The target is a phosphoribosyltransferase domain-containing protein from Acaryochloris.

Target sequence: MLPLLAWGHYQGPLKQLLGRLKYDQQAQVARLLGQLLGVTWLETQSHHRQPIVVPIPLHKVRQRERGYNQSALIANSFCQFTGLNVMLNGLVRVRATAAQFSLSPQDRLTNVSEAFRVGPELAQKSRGSKIVLLDDIYTTGATINSAVETLSQAGFQVVEIVVVAKA

Starting nanobody, numbered sequentially rather than by an antibody scheme: EVQLVESGGGLVQAGGSLRLSCVASGIRLRFSLLAWYRQPPGNERDWVATIVGDLIFYADSVKGRFTVSRDNAKNTLYLQMNSLEPEDTATYYCWDGKSDIWGQGTLVTVSS

Structure prediction before any mutation:
Amino acid sequence: MLPLLAWGHYQGPLKQLLGRLKYDQQAQVARLLGQLLGVTWLETQSHHRQPIVVPIPLHKVRQRERGYNQSALIANSFCQFTGLNVMLNGLVRVRATAAQFSLSPQDRLTNVSEAFRVGPELAQKSRGSKIVLLDDIYTTGATINSAVETLSQAGFQVVEIVVVAKA
Amino acid sequence: EVQLVESGGGLVQAGGSLRLSCVASGIRLRFSLLAWYRQPPGNERDWVATIVGDLIFYADSVKGRFTVSRDNAKNTLYLQMNSLEPEDTATYYCWDGKSDIWGQGTLVTVSS
Repeated sequence: MLPLLAWGHYQGPLKQLLGRLKYDQQAQVARLLGQLLGVTWLETQSHHRQPIVVPIPLHKVRQRERGYNQSALIANSFCQFTGLNVMLNGLVRVRATAAQFSLSPQDRLTNVSEAFRVGPELAQKSRGSKIVLLDDIYTTGATINSAVETLSQAGFQVVEIVVVAKA
Repeated sequence: EVQLVESGGGLVQAGGSLRLSCVASGIRLRFSLLAWYRQPPGNERDWVATIVGDLIFYADSVKGRFTVSRDNAKNTLYLQMNSLEPEDTATYYCWDGKSDIWGQGTLVTVSS
């Protein structure tokens, strides 16, 4: 079980607040949440030597809608505050093709393919490099587990998960 | 261990002003996302305002009338309410986004 650092809880008031932010406010808040998460990380963690921080990539559909990757903004702010190295494109999503005949309509609405590959910048790093994965919200951990598996199979060591909020 | 205690509620005439306080213990408000909510009688809790870092966000219904501030030395969140209307009558709660803890609330009654 990998260590999980969460700044707060994603339920009730926080969930409602984040859902009510206007588009331009979301980026500003993401930068501030990165700083708050950075304070928590420095205060509460036994620090690994020089890990690379890798944000979980946003789905391409959501990136077109927003024009930015929220986890990338949080990761950049977090790393500017903590002094850690960030690789914003360390992971990329690979949309797995699922046979539509095997999915019910309800499964298509809720079934999200969580396939990743290592991005070109991270692929150039030495095997055994230590990774901190960063995401905005931790729910069931399915996305995180897929990312951990991808990185492990590529020879990297995920040492910690960092999220703004945990459901 | 985290506690939030609201105070400053009371009865005030329409057009009047009131300042609410939320004193925190067990957490430093400087490093949190803080909000005011209110619950009118018989209704759901409504968001009033949020402060995070230097950014402050207000519900449309209170913009220009309410002001949020934070005193880090006193670990206290404030809500300055001006030009109060009877529709502002509610129990006001402070909330800390880091701990997801609420205060017990302070009642504000605005008479016509």

Every structure here, and every gain, loss or tie, is computed rather than measured.

## Trial 1: Four opening swaps

The starting nanobody, the first template, received R28→H/L33→V/F57→W/G97→N. R28 had formed a salt bridge with target E43, L33 touched target W7 and L17, F57 lay against target L21, Q25 and V29, and G97 grazed the target's W7–H9 loop and L14. The predicted binding call was a large loss. No reliable pose emerged, and no single swap could be blamed.

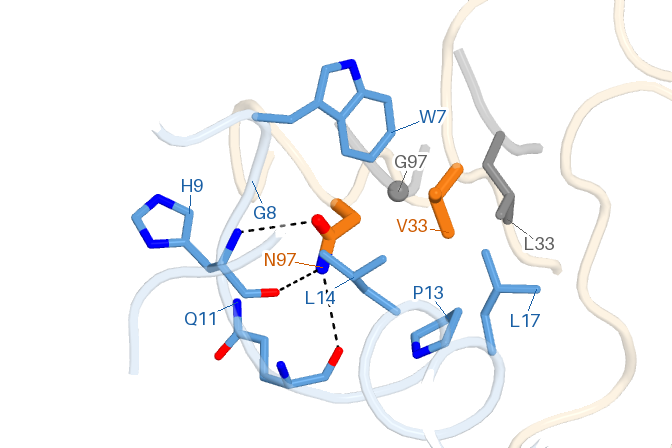
L33→V/G97→N near target W7, H9, L14 and L17, with old side chains gray, new ones orange and target residues blue. Here and below, any dashes link polar atoms that lie close in one sampled model; the text goes by what most predictions agree on, which may be fewer bonds.

## Trial 2: Positions 33 and 98

L33→K/K98→V changed two binder residues that rested on target W7. In short, the prediction was much worse. The pose was uncertain, though putting a charge among hydrophobic side chains may have been costly.

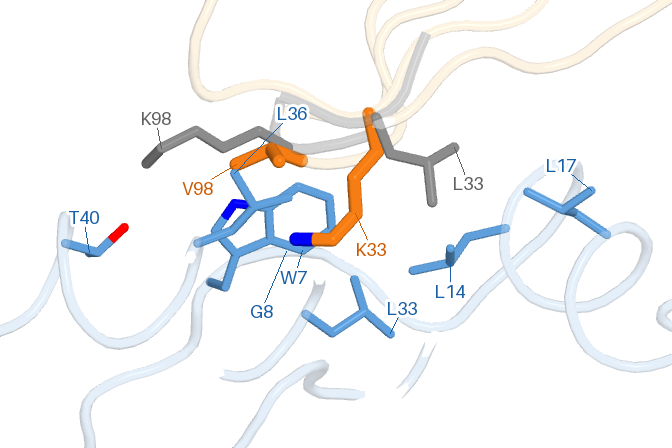
L33→K/K98→V laid onto the template's pose, near target W7, L17 and T40.

## Trial 3: CDR1 and CDR2

F31→W/L33→S/T50→K/F57→I again changed binder L33 and F57, along with F31, which touched target V39, and T50, which touched target L17. So, variant versus template: the variant was predicted to bind far more weakly. Without a dependable pose, the cause stayed open.

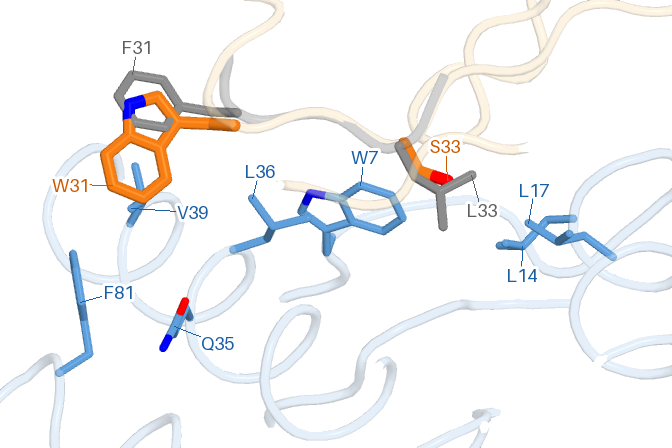
L33→S/F31→W laid onto the template's pose, near target W7, L17 and V39.

## Trial 4: Asparagine at 57

F57→N removed the ring lying against target L21, Q25 and V29. The mutant was expected to bind less avidly than the template, and its placement was unclear. Perhaps the neutral amide offered nothing to replace the ring's contacts.

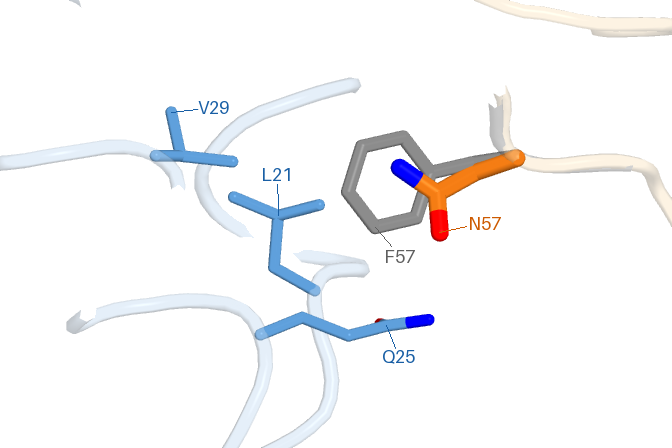
F57→N laid onto the template's pose, near target L21, Q25 and V29.

## Trial 5: Phenylalanine at 55

L55→F enlarged a CDR2 residue that sat against target Q28 and L32. Predicted binding was lower. The ring kept target L32 but lost Q28, suggesting that leucine's branched shape fitted this helix better.

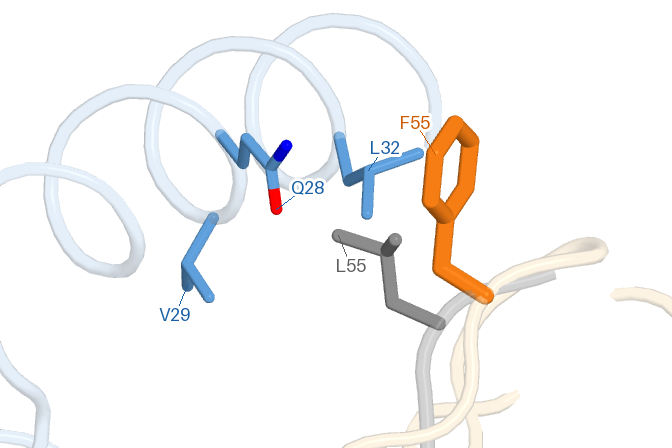
L55→F beside target Q28, V29 and L32.

## Trial 6: Aspartate at 57

F57→D put an acid where the ring had met target L21, Q25 and V29. The computed call was a large gain, and this variant became the template.

D57 formed a salt bridge with target R20, and the pose shifted. Binder L33 gained target L14, and binder V52 gained target L17, while binder T50 moved from target L17 to P13. Binder W47 left target R20, and binder Y37 lost its hydrogen bond to the target's P13 backbone. Since the similarly sized asparagine had lost ground, the charge probably mattered.

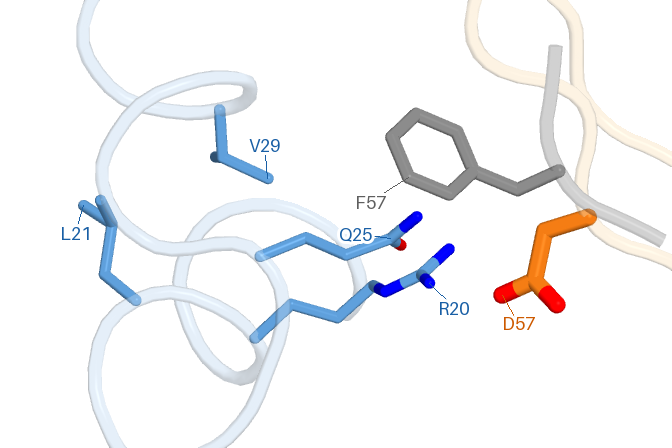
F57→D near target R20, L21, Q25 and V29.

## Trial 7: A pair of serines

L33→S/G53→S replaced binder L33, now against target W7 and L14, and G53, which brushed target L32. Summed up, the forecast was much worse, with no trustworthy pose. Serine may have left a hydrophobic gap at 33, but that swap was not isolated.

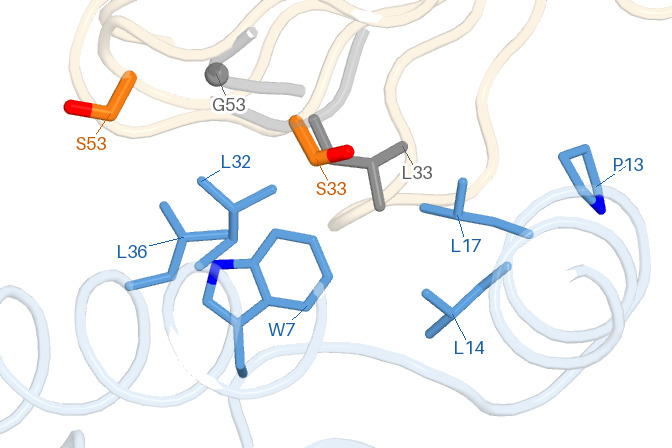
L33→S/G53→S near target W7, L14 and L32.

## Trial 8: Positions 54 and 98

Before D54→S/K98→R, binder D54 hydrogen-bonded to target Q28, and K98 touched target W7 and T40. Against the template, the variant bound more weakly in the prediction. R98 stayed on target W7 and hydrogen-bonded to its backbone but left T40, while S54 only skimmed target Q28. Either lost contact could have contributed.

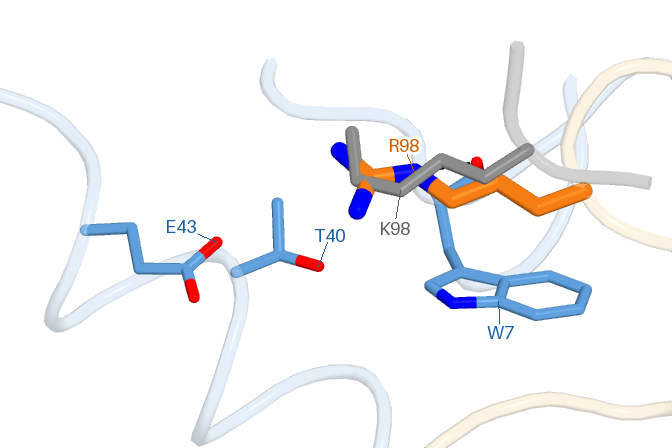
K98→R near target W7, T40 and E43.

## Trial 9: Positions 28 and 100

R28→N/D100→G changed two binder residues with no lasting target contact in this pose. The mutant was expected to bind more avidly, and it became the template.

Neither new residue made steady contact, but binder K98 gained a hydrogen bond to target T40 and a salt bridge with target E43. Removing neighboring charges may have freed the lysine, though the contacts do not establish this.

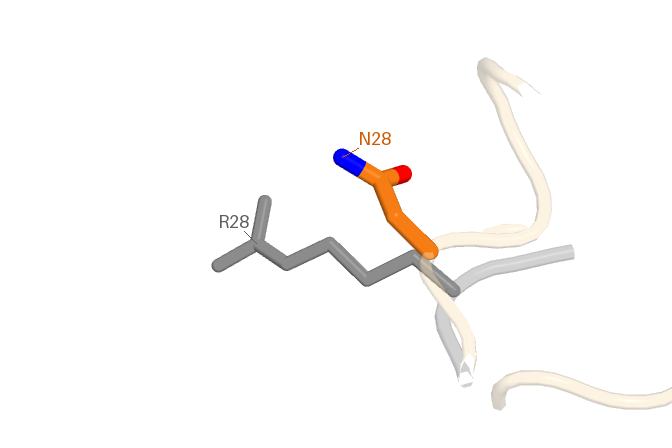
R28→N, with no target residue close enough to draw.

## Trial 10: Histidine at 33

L33→H changed only the leucine resting on target W7 and L14. Computed binding was far lower, and no convincing pose was found. A flat, polar ring probably suited this greasy patch poorly, and here position 33 alone accounted for the loss.

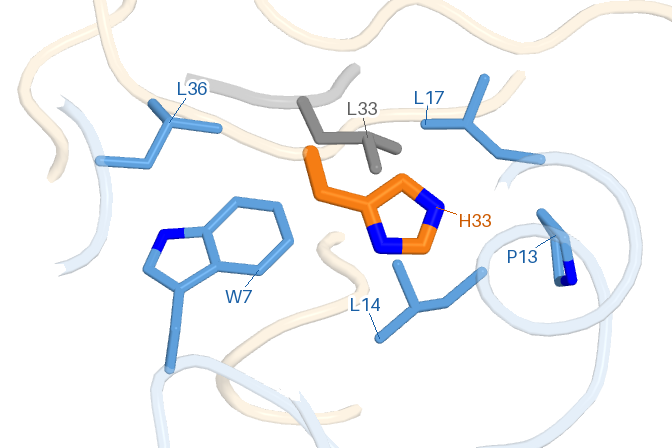
L33→H among target W7, L14, L17 and L36.

## Trial 11: Tyrosine at 32

S32→Y enlarged a CDR1 residue that lightly touched target L36. The modelled call was a large loss. The tyrosine merely grazed target W7 and L36, while binder F31 lost the contact it had by then with target F81. The added bulk may have displaced its neighbor.

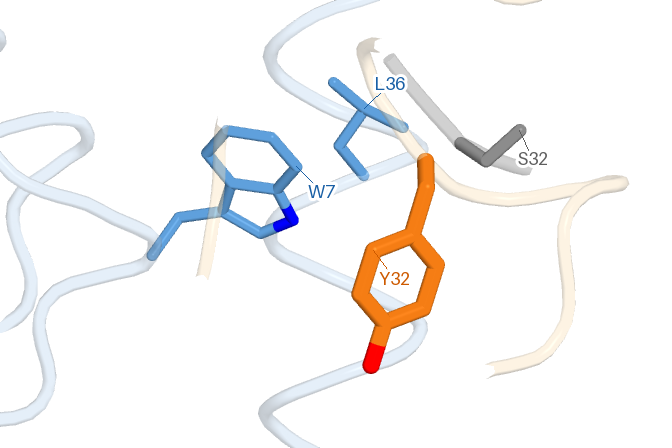
S32→Y near target W7 and L36.

## Trial 12: Aspartate at 97

G97→D added a side chain where CDR3 skimmed target W7. The verdict on predicted binding: much worse. D97 made only glancing contact with target W7, G8 and L14. Meanwhile, binder F31, D54 and K98 lost their contacts with target F81, Q28 and W7, respectively. Such scattered losses suggested that an acid here unsettled the whole fit.

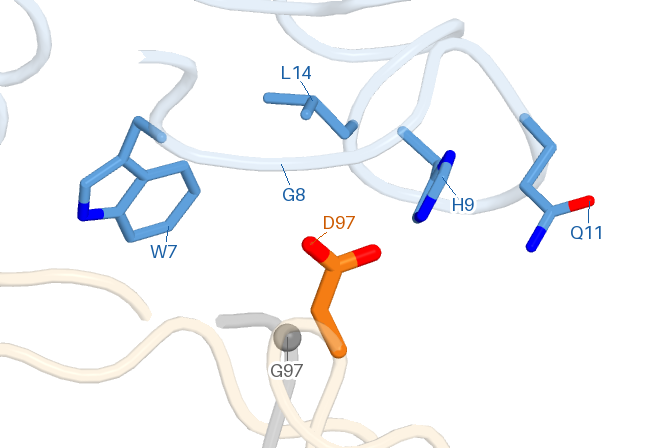
G97→D near target W7, G8 and L14.

## Trial 13: Swaps across the CDRs

S32→R/L33→G/T50→V/K98→G altered binder S32 near target L36, L33 on target W7 and L14, T50 on target P13, and K98 on target W7, T40 and E43. Next to the template, the variant was predicted to bind much more weakly. The pose was unresolved; stripping away two well-connected side chains was a plausible cause.

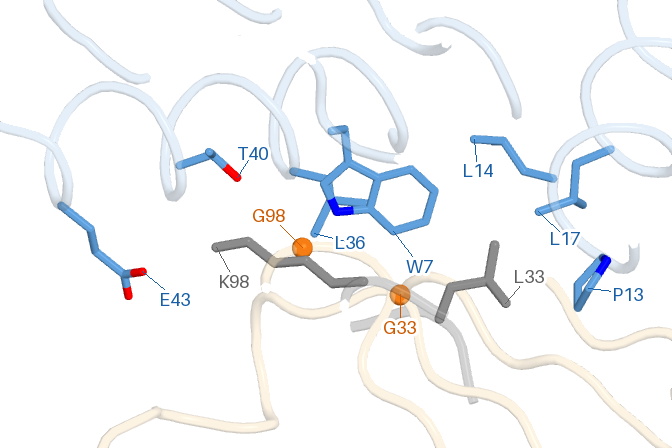
L33→G/K98→G near target W7, L14, T40 and E43.

## Trial 14: Positions 31, 52, 57 and 98

F31→L/V52→L/D57→F/K98→R came next. Binder F31 had touched target Q35, V39 and F81, and V52 target L17, L32 and L36. D57 had paired with target R20, and K98 met target W7, T40 and E43. The mutant was expected to bind far less avidly.

In a shifted pose, R98 kept the lysine's contacts, but L31 held only target V39, and L52 traded target L17 for V29. F57 returned to its original partners at the expense of the salt bridge. Binder T50 and D54 also lost contacts, so the blame could not be pinned down.

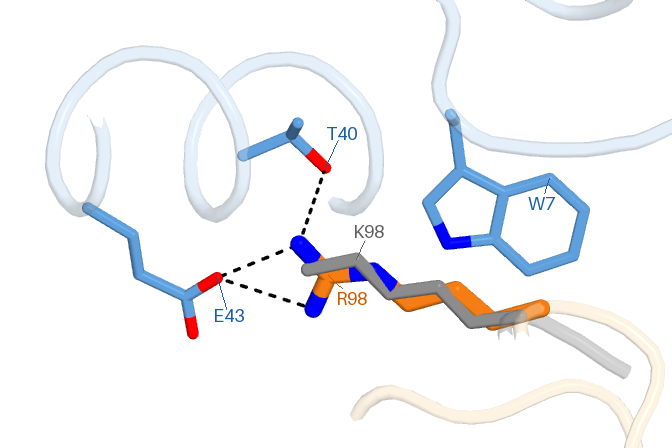
K98→R beside target W7, T40 and E43.

## Trial 15: Positions 31 and 54

F31→L/D54→T replaced the ring on target Q35, V39 and F81 and the acid bonded to target Q28. Modelled binding was much lower. The pose was too uncertain to show why.

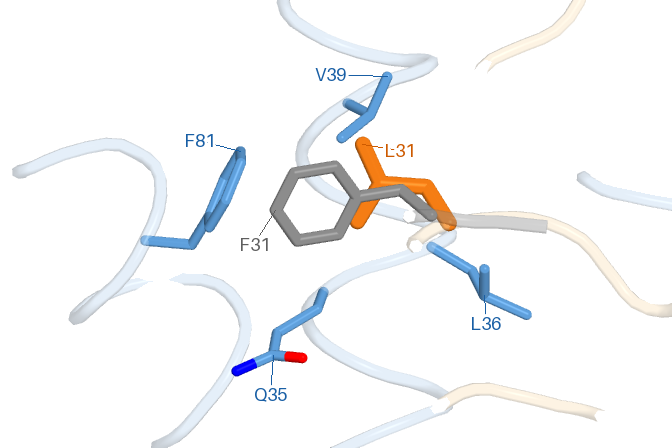
F31→L laid onto the template's pose, near target Q35, V39 and F81.

## Trial 16: Leucine at 31

F31→L alone tested the ring against target Q35, V39 and F81. The predicted call was a large loss. Leucine reached only target V39, binder V52 lost target L17, and binder K98 lost its salt bridge with target E43. Leucine was apparently too small to span the patch, which may also help explain the previous two trials.

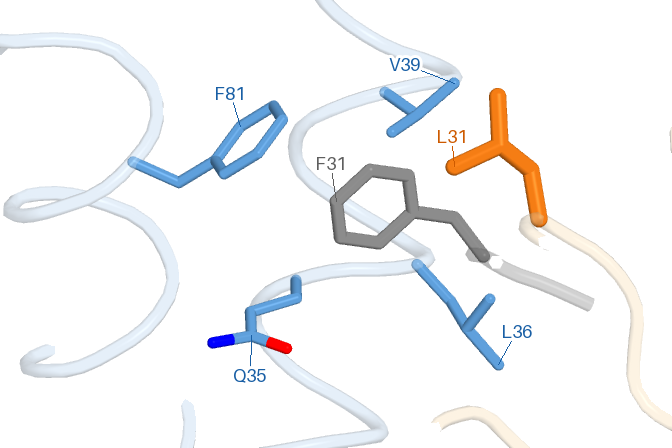
F31→L near target Q35, V39 and F81.

## Trial 17: Positions 50 and 54

T50→K/D54→P changed the binder residues touching target P13 and Q28, respectively. Put briefly, the prediction was far worse. K50 touched target P13 and L17 and hydrogen-bonded to Q16, while P54 leaned on target L32. The new contacts seemingly could not offset losing the hydrogen bond to target Q28 and binder D57's salt bridge with target R20.

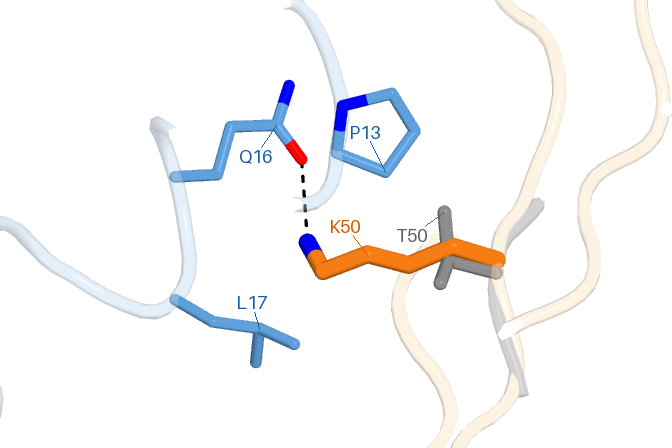
T50→K near target P13, Q16 and L17.

## Trial 18: Positions 28, 52, 57 and 100

In N28→R/V52→I/D57→L/G100→S, binder N28 and G100 had no steady partners, V52 touched target L17, L32 and L36, and D57 paired with target R20. Variant versus template: the variant was predicted to bind more tightly, and it was kept.

The pose shifted. R28 regained its salt bridge with target E43, I52 settled against target L32, L33 and L36, L57 touched target Q25, and S100 brushed target H9. Binder L33 and T50 returned to target L17, and binder W95 to target L14. Better hydrophobic packing and the restored bridge may have outweighed the lost bonds to target R20 and Q28, but no swap was isolated.

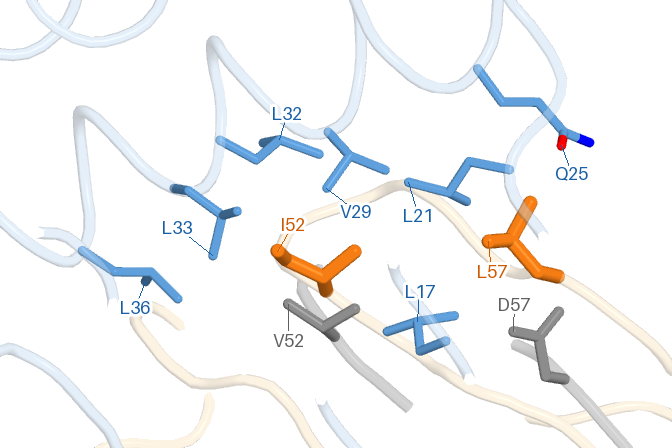
V52→I/D57→L near target Q25, L32, L33 and L36.

## What the target wants

The trial 18 variant was the best overall, with a confidently modelled interface and far better predicted binding than the start. Its net changes were V52→I/F57→L/D100→S.

Final sequence: EVQLVESGGGLVQAGGSLRLSCVASGIRLRFSLLAWYRQPPGNERDWVATIIGDLILYADSVKGRFTVSRDNAKNTLYLQMNSLEPEDTATYYCWDGKSSIWGQGTLVTVSS

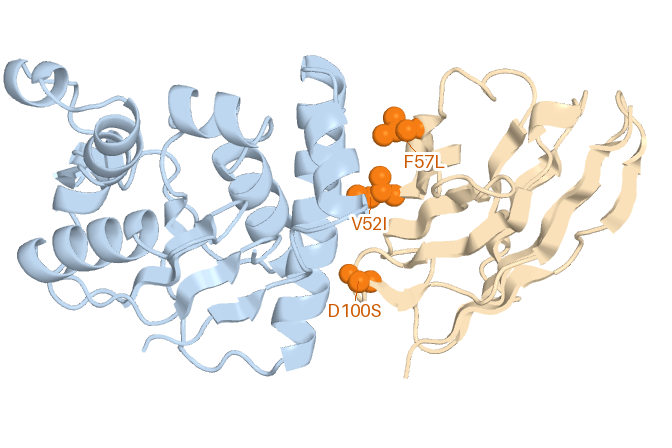
The final complex, target pale blue and binder pale orange, with side chains that differ from the start as orange spheres.

The predictions favor well-fitted hydrophobic side chains against the target's helices. On the binder, that means phenylalanine at 31 for target V39 and F81, leucine at 33 for target W7 and L17, isoleucine or valine at 52 for target L32 and L36, and leucine at 55 for target Q28 and L32. Binder Y37, W95 and W102, never varied, surround target P13, while T50 meets target L17.

Charges appear useful where they find a partner, with binder R28 or K98 reaching target E43 depending on the pose. Binder position 57 worked as aspartate paired with target R20 or, alongside other swaps, as leucine against target Q25.

The clearest swaps to avoid are F31→L, S32→Y, L33→H and G97→D, each a large predicted loss on its own, followed by L55→F and F57→N. Every variant that replaced binder L33, T50, D54 or K98 also fared worse in the predictions, although for the last three the swap never came alone.